# Editing a nanobody against a Nocardia stercoris kinase

The starting design is a 121-residue nanobody that meets its target with all three CDR loops and part of its framework. That target is a serine/threonine protein kinase from Nocardia stercoris, or possibly one domain of it.

Target sequence: MAAAGPAEASTAWGAASVCGSGYWPLDQHSLGISTVYLAYNGSTDCVVNWLDTAHEGQRTFLGADVETAALRQDDYDFYYHYAGPVRLNAPGQCIYWGGMVGTDANHLSGNWQSGASHCN

Starting nanobody: QVQLVESGGGLVQAGDSLRLSCAASGLTGSIYAMGWFRQAPGREREFVASISSSGITFYGTDSVKGRFAISRDNAKNTMYLQMNSLKPEDTAVYYCAALIEDSGGKYYTYWGQGTQVTVSS

Computed backbone of the complex, before any changes:
């Protein structure tokens, strides 16, 4: 079944679509000018940090991350739309997921990581 | 076999409300997420709303947000979509979908057959 077309703006379904086939939105957290989305396909967690409509298309420092006690995947750089997708297969483990946004790595307007969550 | 069955569709006038239901049966495992999609003739299927196992809700577009409300009754394995202030542009076949664990522990997306919603001006 074809997914809905790419999101024109930051949405949970748009992020799940970027993560890949079979991903469903699970959670999200706003960083003000972007939103960090958590999605899951039944085996793998995926994180995308997507600029809001007002800032999409502007070169912005963005980061997305997902980790366990032992493993971490992240994506930090200057982007025009979103950071990620970053993915981690962590069966039976809690994850920590998050992101950051700003004008550069030293001038962040949002920075957040979850507590232990999604402990399959 | 897992089945998802939609109900509650119909023909209504602009400004009316409808409540769609999606009942899941034949489960061998848990339902991880449930959602609604819609498809109008000649258009791609679009995401309307979903609800995660923890009860967190997601909506597709701003025009749906504030007018539509998704909810879930875990005891009945049933999901609902309350659609208020309906507009002709909401006319579509509405499909229930869910991410469901099978007996082997793997998750798959299952789809219902759809229910027609028609909103006349």
């Amino acid at each position: 079944m074809a997914a809905a077309g790419p999101a024109e703006a930051s949405t949970a379904w748009g992020a799940a679509s970027v993560c890949g086939s079979g991903y469903w939105p699970l959670d999200q957290h706003s960083l003000g000018i972007s939103t960090v989305y958590l999605a899951y396909n039944g085996s793998t967690d995926c994180v995308v940090n997507w600029l809001d409509t007002a800032h999409e298309g502007q070169r912005t420092f963005l980061g997305a991350d997902v980790e366990t006690a032992a493993l971490r995947q992240d994506d930090y750089d200057f982007y025009y739309h979103y950071a990620g997708p970053v993915r981690l297969n962590a069966p039976g483990q809690c994850i920590y997921w998050g992101g950051m946004v700003g004008t550069d790595a030293n001038h962040l307007s949002g920075n957040w990581q979850s507590g232990a969550s999604h402990c399959n | 076999q897992v089945q998802l069955v939609e109900s509650g569709g119909g023909l209504v006038q602009a400004g009316d409300s409808l409540r769609l239901s999606c009942a899941a049966s034949g489960l061998t495992g848990s339902i991880y997420a449930m959602g609604w999609f819609r498809q109008a003739p000649g258009r791609e299927r679009e995401f309307v709303a979903s609800i995660s196992s923890s009860g967190i809700t997601f909506y597709g577009t701003d025009s749906v947000k504030g007018r539509f409300a998704i909810s879930r009754d875990n005891a009945k394995n049933t999901m609902y979509l309350q659609m208020n202030s309906l507009k002709p542009e909401d006319t579509a076949v509405y499909y229930c979908a869910a991410l469901i664990e099978d007996s082997g522990g793997k998750y798959y997306t299952y789809w219902g057959q759809g229910t027609q919603v028609t909103v006349s001006s």

Residues are numbered sequentially along each chain, without an antibody numbering scheme. All structures here are predictions, and each effect comes from comparing modelled interfaces rather than from measurement.

The nanobody lies across a target strand running from W24 to Q28. Its A33, S50, A97, L99 and T109 gather around target W24, while S52, I56 and F58 in CDR2 follow the rest of the strand. Framework residues F37 and F47 meet the target's helical W13. Elsewhere, the nanobody's Y32 reaches target Y40 and H118, and its Y107 touches the target loop at G42.

Each mutant is compared with the parent sequence, meaning the best design up to that point.

## F58N

F58 in CDR2 spreads its ring over target A12, P25, L26, D27 and Q28. Replacing it with asparagine is predicted to impair binding severely, and the mutant has no reliable docked position. A small polar amide probably cannot cover the broad surface that the ring does.

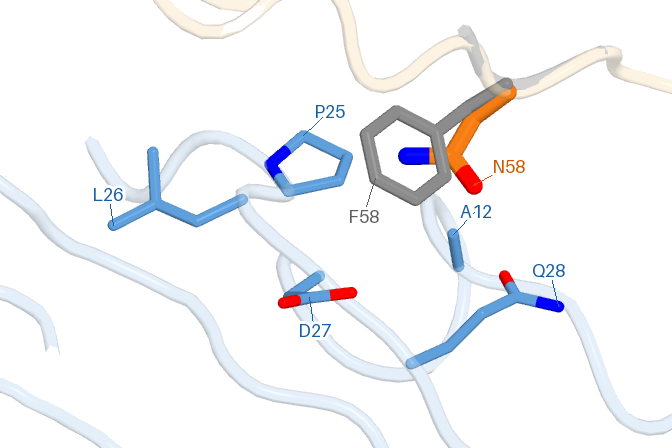
F58N overlaid on the parent's pose near target A12 and P25 to Q28, with the old side chain gray, the new one orange and target residues blue. Each close-up shows one of several predicted models, with close polar atoms joined by dashes; the discussion ignores those that don't recur across predictions.

## A33D

The methyl group of A33 in CDR1 rests against target W24. With aspartate here, predicted affinity decreases sharply and the model cannot place the nanobody with confidence. The likely cost is burying a larger, charged group beside the tryptophan ring, away from water.

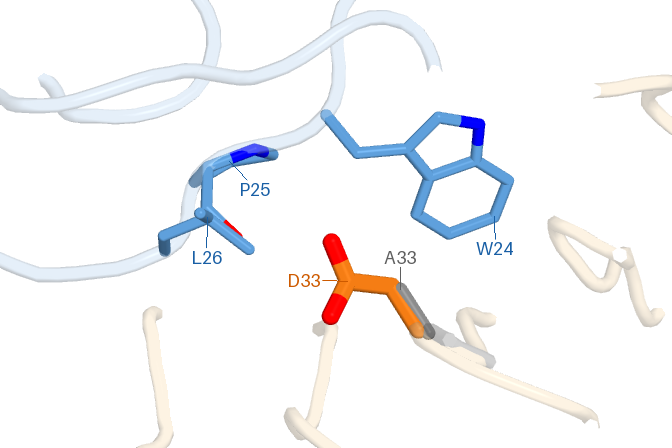
A33D overlaid on the parent's pose beside target W24, P25 and L26.

## A98I

A98 in CDR3 only grazes target W24. The isoleucine mutant is expected to be a much weaker binder, with no dependable pose. So faint a contact does not explain the loss, though a branched side chain might disturb the base of the loop.

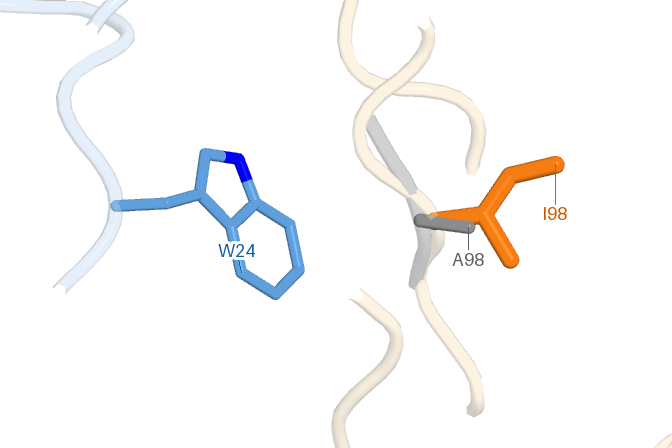
A98I overlaid on the parent's pose near target W24.

## Y107R

Y107 in CDR3 leans on target G42. Arginine in its place is predicted to improve binding, and this mutant becomes the parent sequence.

R107 keeps the G42 contact and adds a hydrogen bond to target Y40. The nanobody's F37 and T109 also gain packing against target W24, while its Y32 lets go of target L26 and H118. The benefit may come from the new bond, the closer fit around W24, or both.

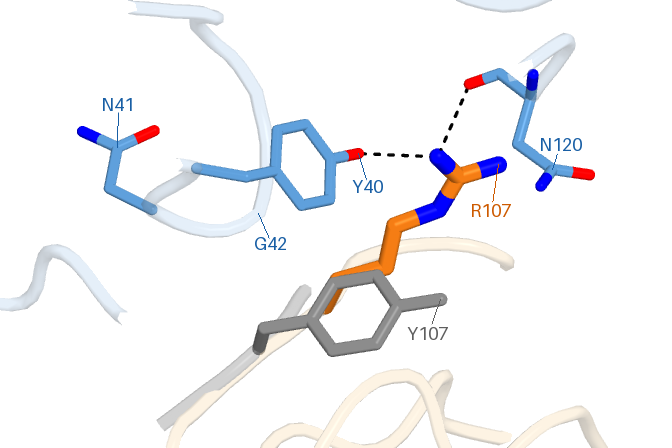
Y107R with target Y40, N41, G42 and N120.

## Y32I, F58I and T109D

In the parent sequence, Y32 touches target Y40, F58 covers target A12 and P25 to Q28, and T109 both contacts and hydrogen-bonds to target W24. Together, these edits are predicted to diminish binding greatly, leaving no trustworthy pose.

They remove aromatic surface and put a charge beside W24. That echoes F58N and A33D, but no single edit can be blamed.

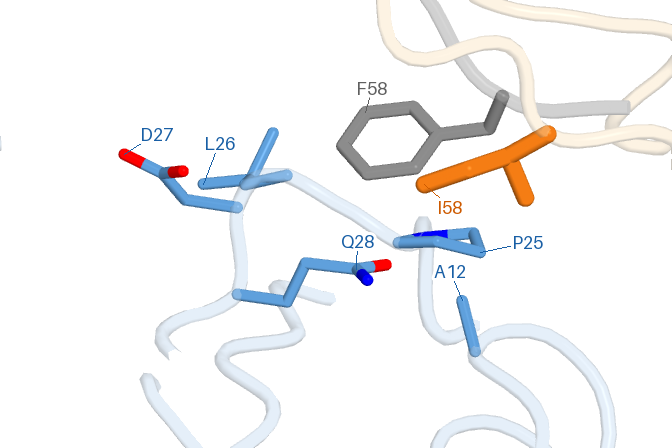
F58I with target A12, P25, L26, D27 and Q28.

## S54F

S54 in CDR2 has no lasting contact with the target. When it becomes phenylalanine, the modelled interaction gets stronger, so the edit joins Y107R in the parent sequence.

The ring reaches target D27 and H118. It probably helps by covering surface that serine is too short to reach.

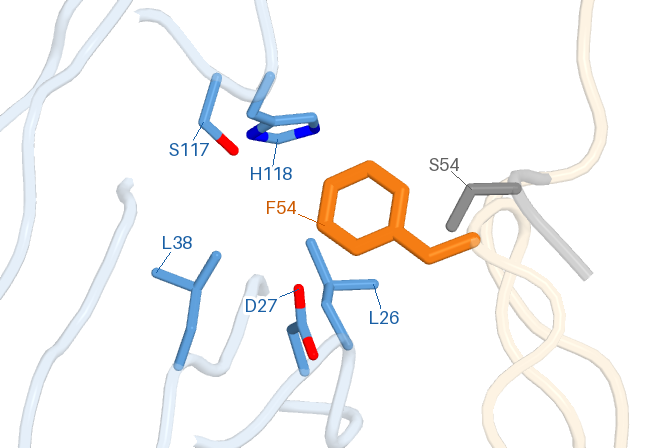
S54F with target L26, D27, L38, S117 and H118.

## G35L, S50N and F54V

G35 in CDR1 brushes target W24, S50 in CDR2 sits against the same residue, and F54 touches target D27 and H118. This mutant is expected to be a far weaker binder, and its placement is uncertain.

Leucine and asparagine may crowd W24, while valine has less reach than phenylalanine. Their separate effects are unknown.

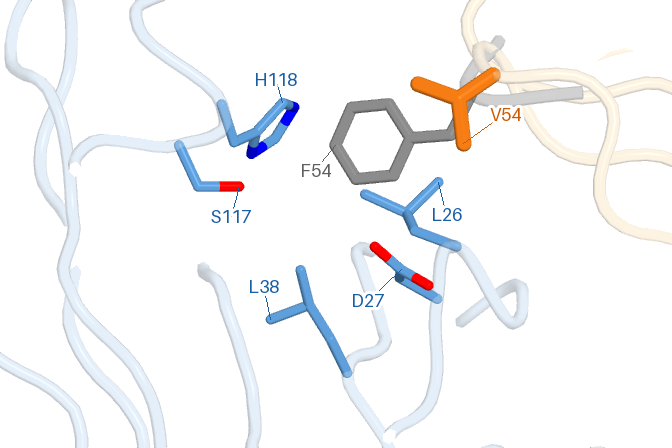
F54V overlaid on the parent's pose near target L26, D27, L38, S117 and H118.

## Y32E

Y32 in CDR1 now lies against target Y40 and N120. Glutamate here makes the modelled interaction much weaker.

E32 hardly reaches Y40. The nanobody's L99 also loses target Y40 and G42, and its R107 trades the hydrogen bond to Y40 for one to the G42 backbone. A shorter, acidic side chain seems unable to support the contacts around Y40.

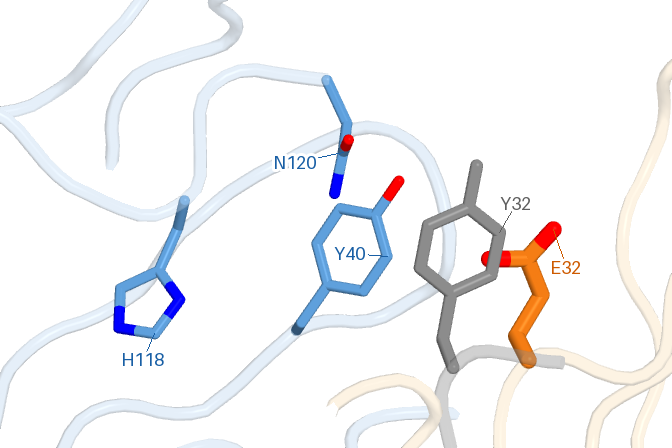
Y32E with target Y40, H118 and N120.

## I56T, T57K and R107G

In CDR2, I56 touches target D27 and T57 has no consistent partner. In CDR3, R107 hydrogen-bonds to target Y40 and rests on G42. The combination is predicted to boost binding, and all three edits pass into the parent sequence.

T56 keeps its contact with D27 and adds a hydrogen bond, a natural role for a hydroxyl beside a carboxylate. G107 gives up the Y40 bond but forms a backbone-to-backbone hydrogen bond with G42, perhaps because glycine lets the loops approach closely. K57 has no steady target contact.

The nanobody's F54 also extends to target L38 and S117, and its S50 gains a hydrogen bond to target W13, while S50 and F37 lose their packing with W24. The gain belongs to the three edits as a set.

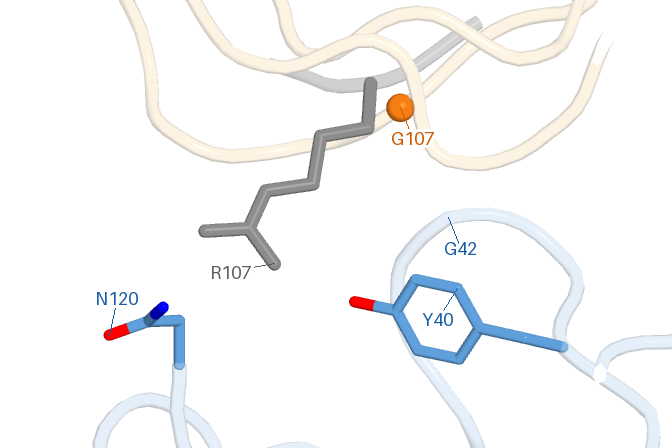
R107G with target Y40, G42 and N120.

## Y32R

The ring of Y32 still sits against target Y40. With arginine substituted, predicted affinity is essentially unchanged, and the parent sequence keeps tyrosine.

R32 holds on to Y40 and hydrogen-bonds to target N120, including its backbone. The nanobody's E101 gains a bond to Y40, but its F54 loses target H118, so gains and losses may cancel. Read alongside Y32E, this suggests that a side chain here need not be aromatic if it can maintain the Y40 contact.

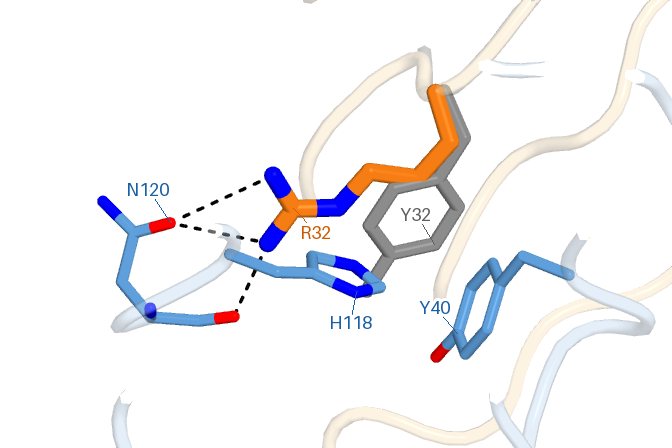
Y32R with target Y40, H118 and N120.

## L99R

L99 in CDR3 nestles among target W24, Y40, N41 and G42. Changing it to arginine is predicted to impair binding badly.

R99 touches target G22 and W24 and hydrogen-bonds to the backbone of G22 and N41, but the pose shifts. Although the nanobody's F37 regains W24, the hydrogen bonds from S50 to target W13, G107 to target G42 and T109 to target W24 all disappear. Fitting in the long, charged side chain apparently costs more than its own bonds repay.

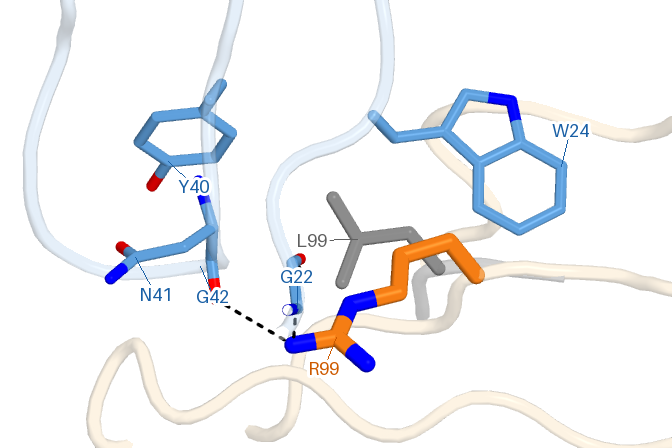
L99R with target G22, W24, Y40, N41 and G42.

## F54S

F54 now spans target L26, D27, L38, S117 and H118. On returning to serine, predicted affinity decreases.

S54 makes only glancing contact with L26, and renewed packing between the nanobody's S50 and target W24 does not compensate. This agrees with S54F: in both backgrounds the ring appears useful for covering this patch.

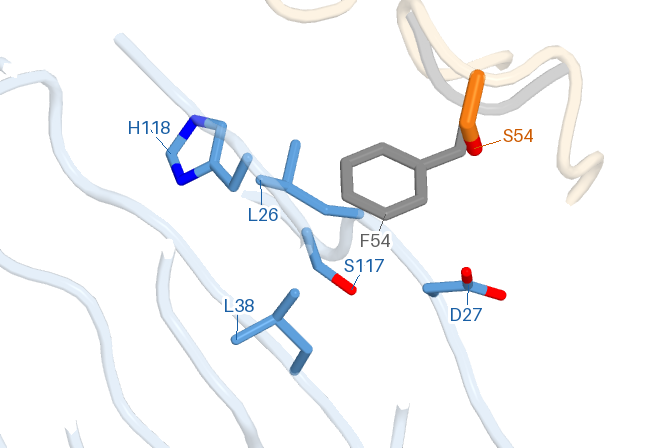
F54S with target L26, D27, L38, S117 and H118.

## S52A, L99F and G105R

S52 in CDR2 touches target L26 and hydrogen-bonds to its backbone. In CDR3, L99 sits among target W24 and Y40 to G42, and G105 skims target G42. With all three replaced, the modelled interaction gets far weaker.

A52 still touches L26 but has no hydroxyl for the bond. F99 keeps leucine's partners, R105 remains marginal, and the nanobody's F54 loses target L38 and S117. A loosened CDR2 or crowding at position 99 could be responsible, but neither is isolated here.

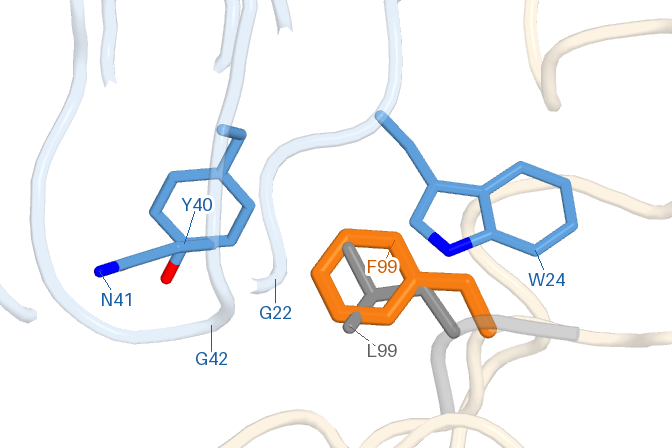
L99F with target G22, W24, Y40, N41 and G42.

## Y32F, L99Q and G107N

Y32 contacts target Y40, L99 bridges target W24 and Y40 to G42, and G107 pairs its backbone with target G42. These edits are predicted to diminish binding by a wide margin.

F32 keeps Y40. Q99 hydrogen-bonds to the backbone of target G22 and Y40 but retains packing only with W24, while N107 touches target N41 and G42 without the backbone bond. Lost nonpolar packing and lost backbone pairing are both plausible causes.

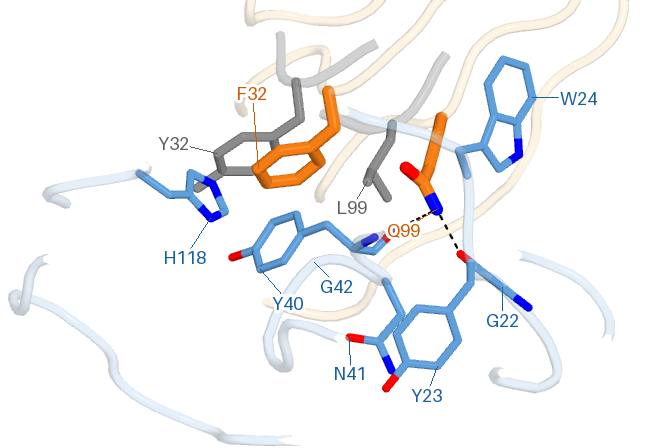
L99Q and Y32F with target residues including G22, W24, Y40, N41, G42 and H118.

## G107K

G107 meets target G42 through their backbone hydrogen bond. The lysine mutant is expected to be a weaker binder.

K107 touches G42, but the bond is gone. Arginine outperformed tyrosine here in an earlier parent while bonding to target Y40, which lysine does not do. The position seems to reward a well-placed hydrogen bond more than positive charge.

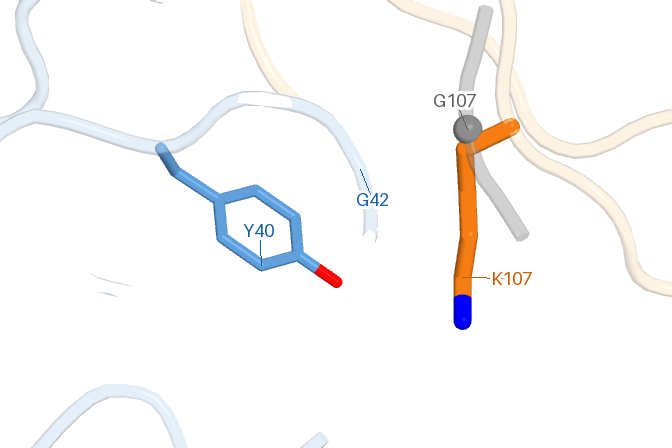
G107K with target Y40 and G42.

## S50R

S50 touches target W13 and hydrogen-bonds to it. Predicted affinity decreases steeply with arginine, and no convincing pose emerges. There is probably too little room near the target's W13 and W24 for a long, charged side chain.

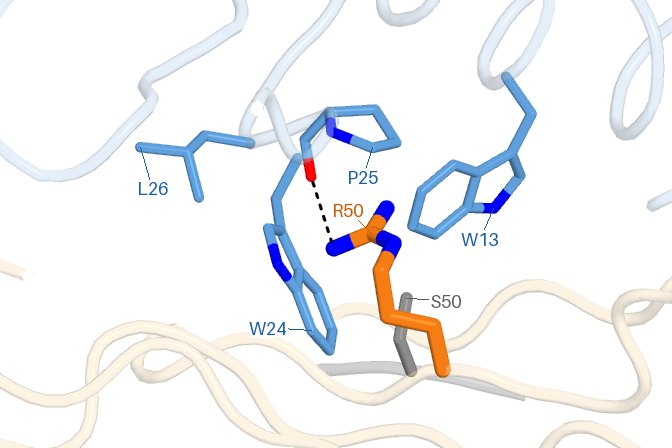
S50R with target W13, W24, P25 and L26.

## S52R

S52 lies against target L26, its hydroxyl bonded to that residue's backbone. Arginine is predicted to impair binding heavily, and the model settles on no clear arrangement. Serine fits close to the strand, where a much larger residue would probably push the chains apart.

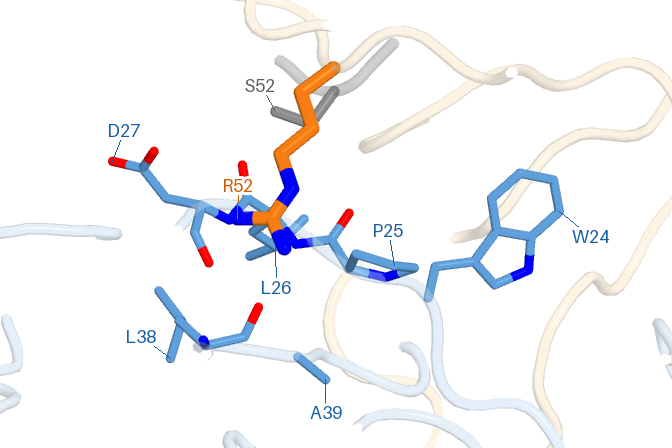
S52R overlaid on the parent's pose near target W24 to D27, L38 and A39.

## The final design

The best design overall comes from the I56T, T57K and R107G mutant. Relative to the start it carries S54F, I56T, T57K and Y107G. It is expected to be a much stronger binder, and its interface is modelled with confidence.

Final nanobody: QVQLVESGGGLVQAGDSLRLSCAASGLTGSIYAMGWFRQAPGREREFVASISSFGTKFYGTDSVKGRFAISRDNAKNTMYLQMNSLKPEDTAVYYCAALIEDSGGKGYTYWGQGTQVTVSS

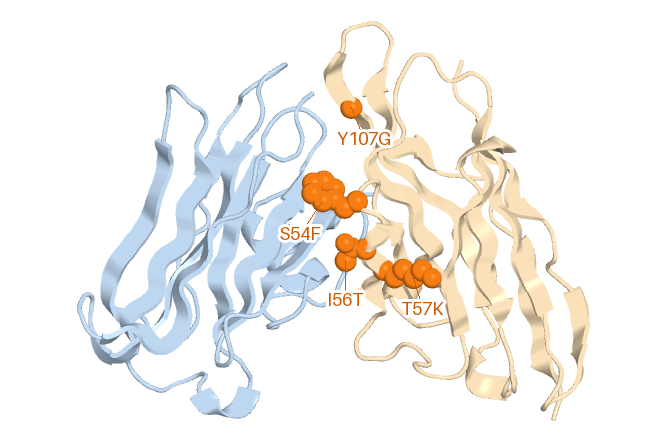
The whole final complex, with the target pale blue, the nanobody pale orange and side chains that differ from the start as orange spheres.

## What this target wants

The predictions favor compact, uncharged side chains around the target's tryptophans. The nanobody's A33, A97, L99 and T109 surround target W24, with L99 also reaching Y40 to G42. Its small S50 hydrogen-bonds to target W13, which framework F37 and F47 also contact.

Along the target's W24 to Q28 strand, they favor aromatic rings at nanobody positions 54 and 58. Between these, the best design uses small hydroxyl residues: S52 for the target's L26 backbone and T56 for target D27, although T56 was never tested alone.

Near target Y40 and G42, tyrosine and arginine fare about equally at nanobody position 32, and glycine at 107 allows a backbone bond that lysine loses.

The edits to avoid, by these predictions, are acidic residues at nanobody positions 32 and 33, isoleucine at 98, arginine at 50, 52 or 99, and small polar replacements for F54 or F58. Extra hydrogen bonds appear to help only when the surrounding fit survives.